Student: The target is a HIT domain-containing protein from Pseudomonadota: MVQGDIAPIKVYEDDNVMVIMDIFPESKGHLLIIPKAHYDDLLTMPSALLTAVMALSQRLAVAAKAALAADGIKIVQYNGKAAGQTVFHYHMHVIPAYTGQPFARHATKPADEDELRALANRIADNLRD

The starting antibody Fv has heavy (HC) and light (LC) chains, each numbered sequentially: VH: EVQLVQSGAEVKKPGSSVKVSCKASGGTSSFYQVSWVRQAPGQGLEWMGVIIFIFGTTNYAQKFQGRVTITADESTSTAYMELSSLRSEDTAVYYCARTYINFERIGQLLYWGQGTLVTVSS VL: NFMLTQPHSVSESPGKTVTISCTRSSGSDDDYDVQWYQQRPGSAPTTVIYDNSNRLSGVPDRFSGSIDSSSNSASLTISGLKTEDEADYYCQSDDIVEADGVFGGGTKLTVL

Computed backbone of the complex, before any changes:
Amino acid sequence: MVQGDIAPIKVYEDDNVMVIMDIFPESKGHLLIIPKAHYDDLLTMPSALLTAVMALSQRLAVAAKAALAADGIKIVQYNGKAAGQTVFHYHMHVIPAYTGQPFARHATKPADEDELRALANRIADNLRD
Amino acid sequence: EVQLVQSGAEVKKPGSSVKVSCKASGGTSSFYQVSWVRQAPGQGLEWMGVIIFIFGTTNYAQKFQGRVTITADESTSTAYMELSSLRSEDTAVYYCARTYINFERIGQLLYWGQGTLVTVSS
Amino acid sequence: NFMLTQPHSVSESPGKTVTISCTRSSGSDDDYDVQWYQQRPGSAPTTVIYDNSNRLSGVPDRFSGSIDSSSNSASLTISGLKTEDEADYYCQSDDIVEADGVFGGGTKLTVL
């Protein structure tokens, strides 16, 4: 059931990026990596920031597999309107995959907040530098 | 409970600009999307644009690109929509609406403001 | 870029069931994600259905939404119709290519 204003459920944050749980997840543990500075897509990002985002995605993928027993990780980004981008602020999806469990295509409701916080804490606890 | 309260009705001359405010109450998070939709008298709903509050990132419908500016003030939980170069066909009720941040769905509107009538007359 | 087509008006008696259609002019199979809004005369819209079939909190369960992807259509169904259901109803979906929120033309529901 959708309620009013839900604060972002953070998994990681530093001066340059924020990692949050997607509230309409394609799978259990679906994450978003969002640079704080505004760039429409990867085409204009400074190479150092893009490199940091990709390295962070690796750390998150390892943590999600360990914390949630995921069988694989799907990483997706949309760069440009023609590629399906609708909000022009760069972000990367990190989506755990589970054998025999298809990705959700049409979420029927936002994910439960308490469940998301529990998942976020498990992933964060497994995050290694 | 989230409430969206908009500024009062305005009467404007052609060629001028209008700035409508939309203040959220009952919430403390700036991690949401605020959209603006208008409705001319006797007509349907028309999507104008969206802002992601915490990042200030905007996207505008092509029809309004170049005339609309949507901004946000995180400290007051207030979004603003400014429409410039007003014409008589811009006479409408302007609504703000919001939902959770969603980088993949920009038009989903869950909670609506009361509306602001803007009348453009010479 | 696409259009959403709704009947201009529908009418039905109290206690009966009415269905309001929303047909997309074009689009891919898996991107049909429809919202439904209710607007009573003189009032702001309120959200009834989001993501095809989810009722917003406080919406009576006699309101239901569905989609038929094979025909690019969505439906809002109101059972046990009440006089207070008399309103304009709008469907809405995102146009990913144009990155905007497309509204249908609206359907006036009259409860006779």

Tutor: Every structure and binding outcome here is a computed prediction, not a measurement.

Student: Is binding diminished in the first step, LC D30→E + LC N52→Q?

Tutor: No, predicted binding is undiminished. Neither position holds a steady contact with the target, before or after. Without a gain, the starting design remains our template, the best so far.

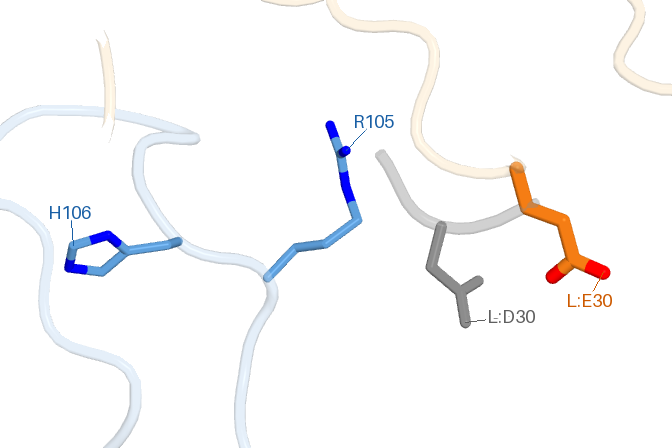
LC D30→E and target R105 and H106, with the old side chain gray, the new one orange and target residues blue. Dashes in these pictures mark polar contacts in a single prediction; the text follows the consensus of the predictions, so the two can differ.

Student: Does the LC I96→L variant lose affinity?

Tutor: No, modelled affinity is preserved, and the template stays. Isoleucine rests against target G84 and T86. Leucine, similarly sized and nonpolar, keeps only T86, apparently at little cost.

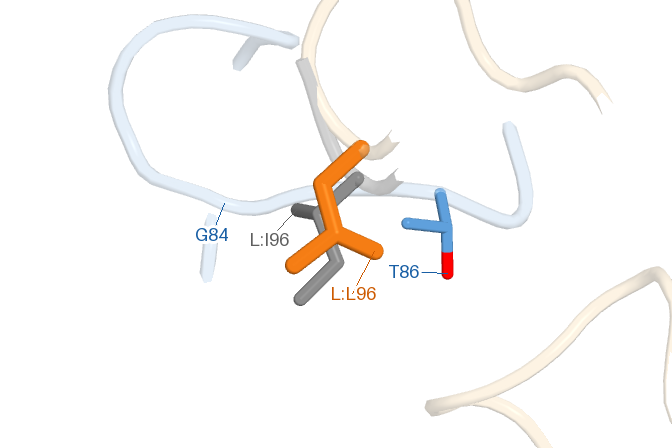
LC I96→L with target G84 and T86.

Student: Any binding benefit from HC N102→R?

Tutor: Yes, a large predicted benefit. In the third HC loop, asparagine only grazes target F24 and V87, whereas arginine lies against F24. Its long, positively charged side chain plausibly suits that aromatic ring. HC F55 also gains target V87, and the HC R105 backbone hydrogen-bonds to target T86. This becomes the template.

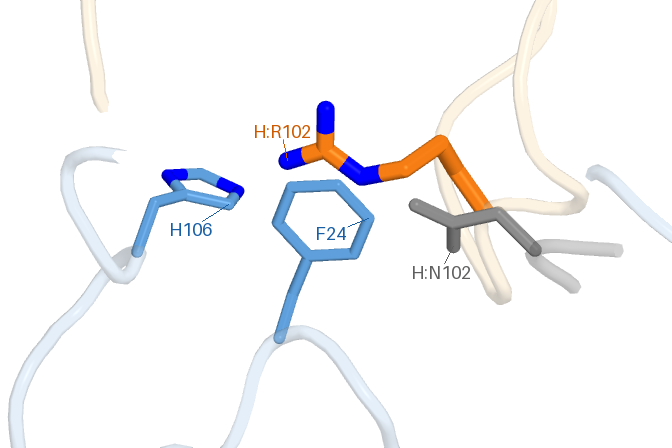
HC N102→R with target F24 and H106.

Student: Is binding diminished by HC F31→W + LC D33→P?

Tutor: No; it is predicted to be enhanced. In the first HC loop, tryptophan keeps target P8, M18 and I20 and adds I34, covering more of a hydrophobic patch. Proline replaces a hydrogen bond to target H106 with packing. Either edit could be responsible, and both enter the template.

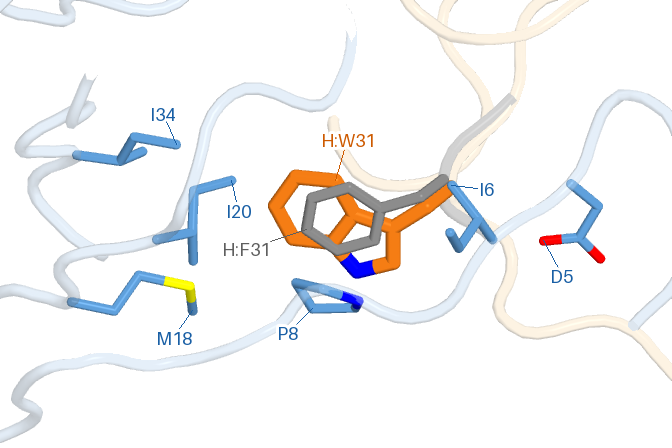
HC F31→W with target P8, M18, I20 and I34.

Student: Does HC Y100→W + LC V97→S lose affinity?

Tutor: No, computed affinity holds. Tryptophan keeps most of tyrosine's partners and reaches target M1, but gives up D5 and a backbone hydrogen bond with G4. LC position 97 has no lasting contact either way. Neither edit is kept.

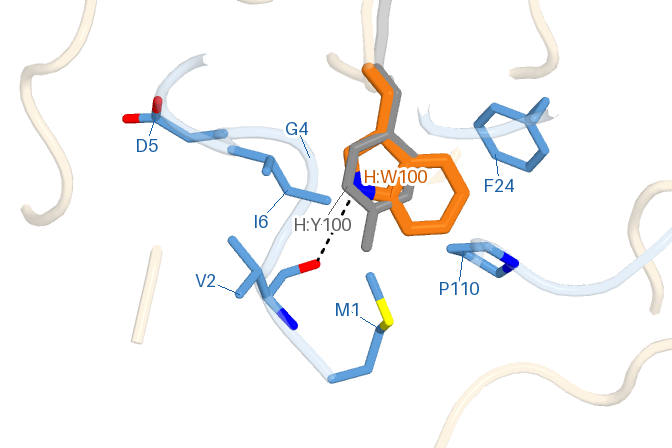
HC Y100→W with target M1, G4, D5, I6, F24 and P110.

Student: Any benefit from HC T57→I + HC R102→S?

Tutor: None. It's a large predicted liability. In the template, threonine touches target F88 and arginine target F24. Serine may be too short to replace arginine, but the variant cannot be placed reliably, so its contacts are unknown.

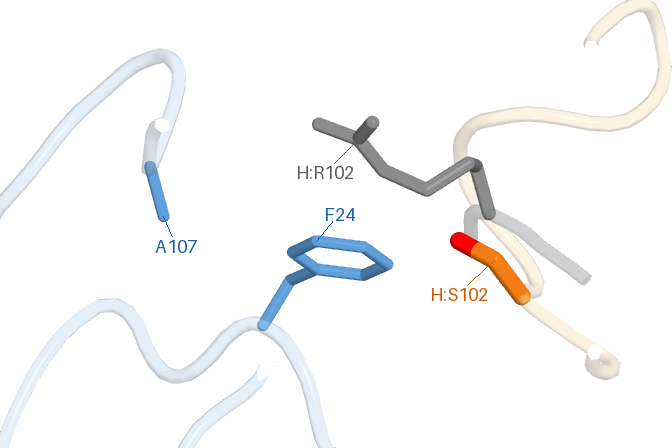
HC R102→S with target F24 and A107.

Student: Is binding diminished with HC W31→F + HC Y100→W + HC R102→N?

Tutor: Yes, greatly diminished in the prediction. Position 31 loses target I34, while position 100 loses D5 and I6. Asparagine still meets target F24, so merely touching that ring seems insufficient. Undoing the helpful arginine probably contributes, though this step doesn't isolate it.

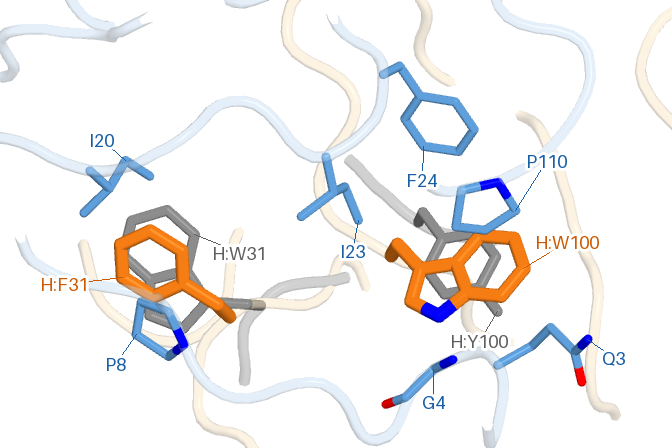
HC Y100→W + HC W31→F with target G4, P8, I20, I23 and F24.

Student: Does HC R102→L + HC F103→L lose affinity?

Tutor: Yes, much of the expected affinity is lost, and no dependable binding arrangement emerges. The template's HC F103 nestles among target L32, I34, V87 and H91. Leucine may fill that pocket poorly, but the arginine on target F24 disappears too.

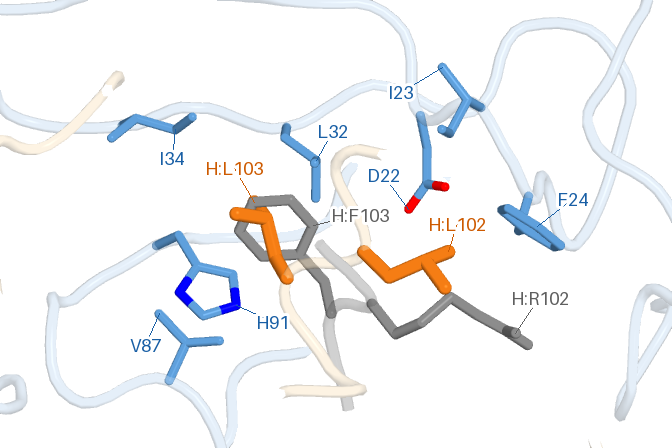
HC F103→L + HC R102→L with target F24, L32, I34, V87 and H91.

Student: Any benefit from HC Y32→G + HC R98→Y + HC Y100→F?

Tutor: None. It's a modelled liability. All three original residues contact target D5, arginine through a salt bridge, and no replacement does. Phenylalanine retains only target I6 and I23. Loosening the hold around that aspartate is a likely cause.

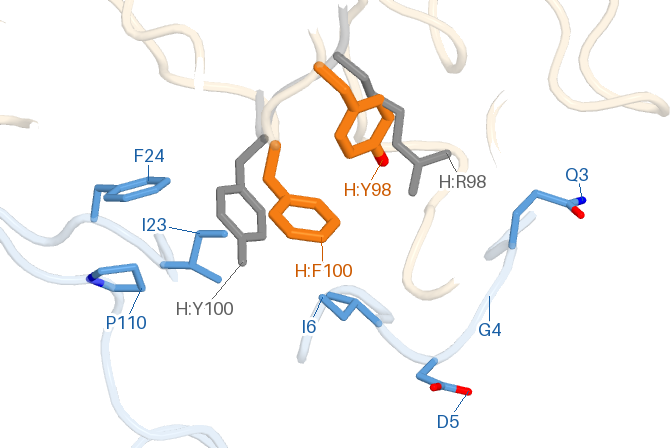
HC Y100→F + HC R98→Y with target G4, D5, I6 and I23.

Student: Is binding diminished by HC Y100→W alone?

Tutor: No, it is computed to be about the same. Both rings cover target G4, I6, I23, F24 and P110, although tryptophan loses D5 and the backbone bond to G4. The template keeps tyrosine.

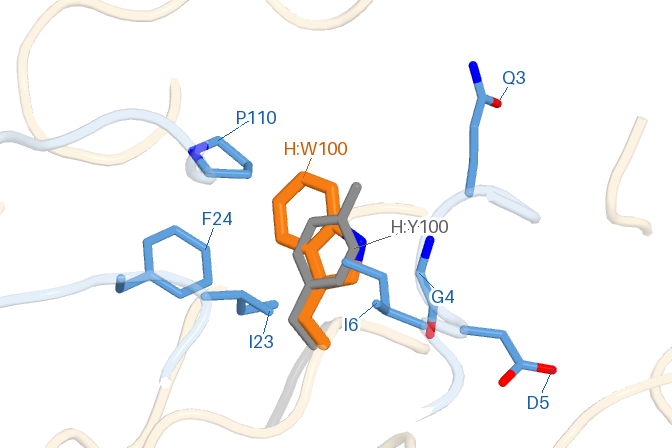
HC Y100→W with target G4, D5, I6, I23, F24 and P110.

Student: Does HC G27→R + LC Y50→R lose affinity?

Tutor: No, predicted affinity is preserved. Glycine only brushes target D5, and its replacement finds no stable partner. In the LC framework, arginine turns a glancing contact into a hydrogen bond with the target T108 backbone. With no net gain, the template stands.

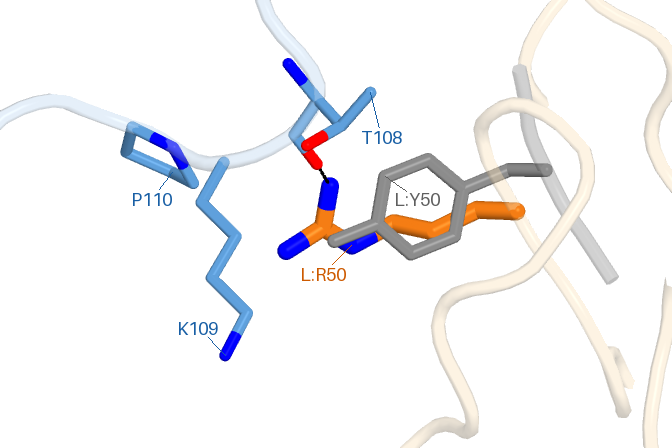
LC Y50→R with target T108, K109 and P110.

Student: Any benefit from HC F55→I + LC P33→G?

Tutor: None. It's expected to be a major liability. In the second HC loop, phenylalanine spans target I34, V87 and H89, while the smaller isoleucine reaches only H89. Glycine loses proline's contact with target H106. Either loss of packing could matter.

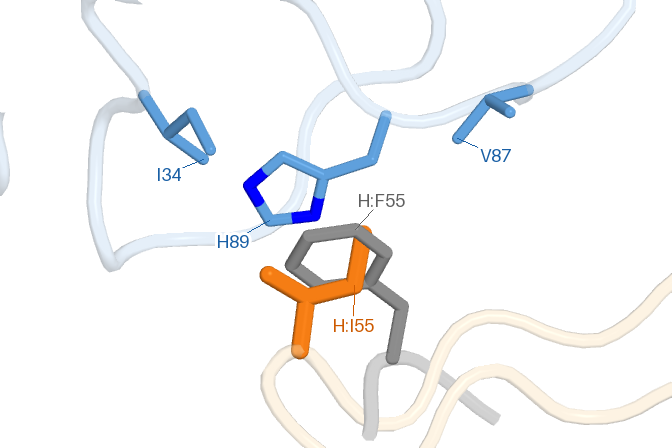
HC F55→I with target I34, V87 and H89.

Student: Is binding diminished with HC T99→S + HC Y100→W + LC Y32→D?

Tutor: No; modelled binding is enhanced, and all three edits join the template. Tryptophan now reaches target M1 while retaining D5. Yet it was neutral alone, HC position 99 still only skims target G4, and LC position 32 has no steady partner. The contacts don't reveal what produces the gain.

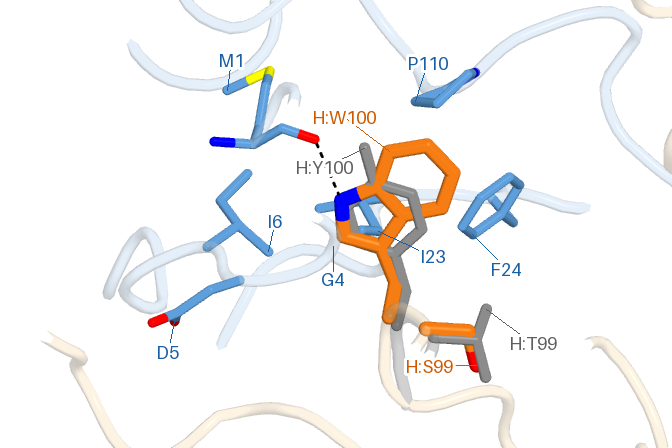
HC Y100→W + HC T99→S with target M1, G4, D5, I23 and F24.

Student: Does HC W100→N + HC I101→V + HC R105→L lose affinity?

Tutor: Yes, predicted affinity falls. Asparagine hydrogen-bonds to the backbone of target G4 and D5 but abandons M1, I23, F24 and P110. Valine loses a faint contact with target V87, and leucine trades hydrogen bonds to target T86 and R105 for packing against H106. Lost hydrophobic coverage is one plausible cause.

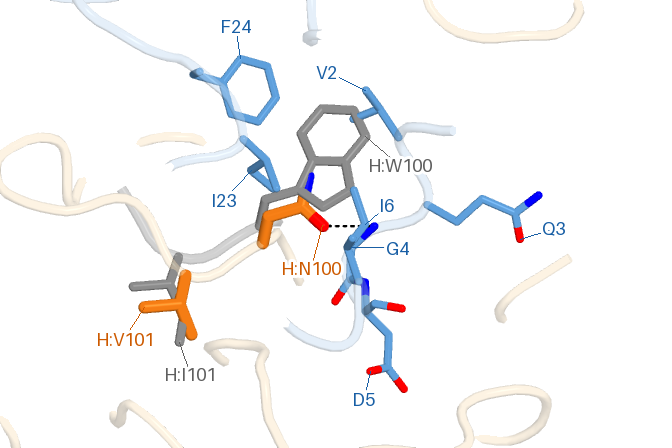
HC W100→N + HC I101→V with target G4, D5, I6, I23 and F24.

Student: Any benefit from HC E104→D?

Tutor: None. It's a computed liability. Glutamate lies against target Y78 and hydrogen-bonds to H91, H93 and, through its backbone, T86. Aspartate scarcely reaches T86, and neighboring HC R105 loses its hydrogen bonds too. Since the charge is unchanged, the missing carbon's worth of reach seems to matter.

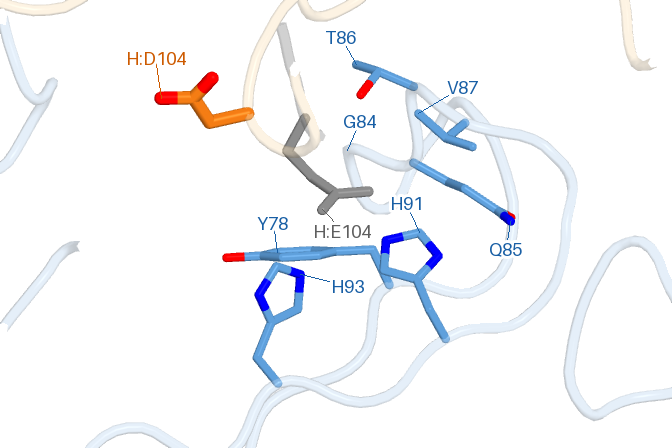
HC E104→D with target Y78, T86, H91 and H93.

Student: Is binding diminished in the HC W31→K variant?

Tutor: Yes, predicted binding drops sharply. Lysine leaves target P8, M18, I20 and I34 for I6 and I23. A flexible, charged chain is probably a poor substitute for a broad ring on that hydrophobic patch.

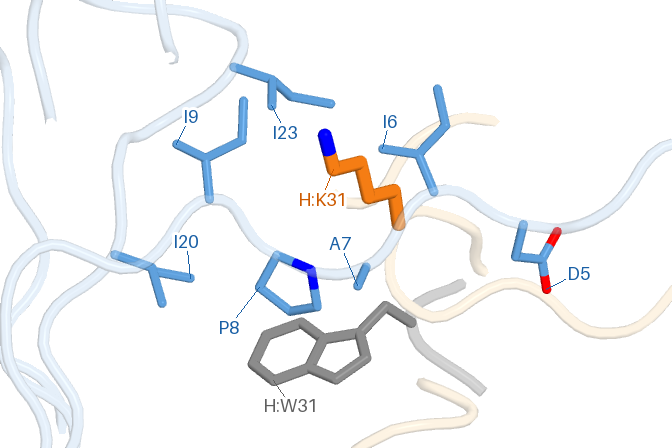
HC W31→K with target I6, P8, I20 and I23.

Student: Does HC W31→Y + HC I101→V + HC I106→D lose affinity?

Tutor: No, expected affinity is preserved, though the antibody shifts position. Tyrosine keeps target P8 and I20, adds I23, and hydrogen-bonds to the backbone of I9 and M21, perhaps offsetting its loss of M18 and I34. Valine makes only faint contacts, and aspartate loses target T86. The template is unchanged.

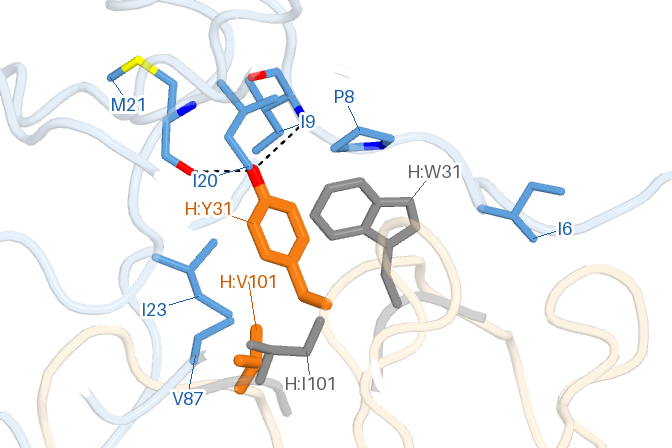
HC W31→Y + HC I101→V with target P8, I9, I20, M21, I23 and V87.

Student: Which design is best overall?

Tutor: The template carrying HC F31→W + HC T99→S + HC Y100→W + HC N102→R + LC Y32→D + LC D33→P. It is predicted to bind far better than the start, with a confidently modelled interface.

Its sequence is: VH: EVQLVQSGAEVKKPGSSVKVSCKASGGTSSWYQVSWVRQAPGQGLEWMGVIIFIFGTTNYAQKFQGRVTITADESTSTAYMELSSLRSEDTAVYYCARSWIRFERIGQLLYWGQGTLVTVSS VL: NFMLTQPHSVSESPGKTVTISCTRSSGSDDDDPVQWYQQRPGSAPTTVIYDNSNRLSGVPDRFSGSIDSSSNSASLTISGLKTEDEADYYCQSDDIVEADGVFGGGTKLTVL

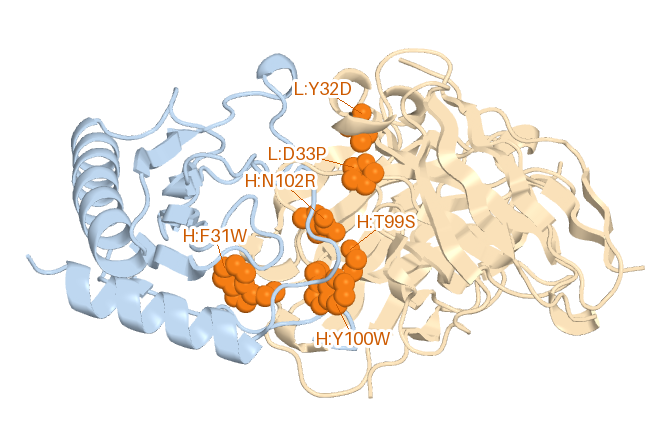
The final complex, with the target pale blue, the binder pale orange and side chains that differ from the start as orange spheres.

Student: What does this target want from a binder?

Tutor: The predictions favor aromatic HC side chains on its hydrophobic surfaces: position 31 against target P8 and I20, and tyrosine or tryptophan at 100 across target I6, I23, F24 and P110. They also favor keeping HC F55 and HC F103 near target V87, HC R98 near target D5 and LC P33 on target H106, though that evidence comes from combined edits.

The clearest single-edit preferences are arginine at HC 102, beside target F24, and glutamate at HC 104, long enough to reach target H91 and H93. The predictions argue against shortening those two, putting lysine at HC 31, or swapping the interface's rings for smaller side chains.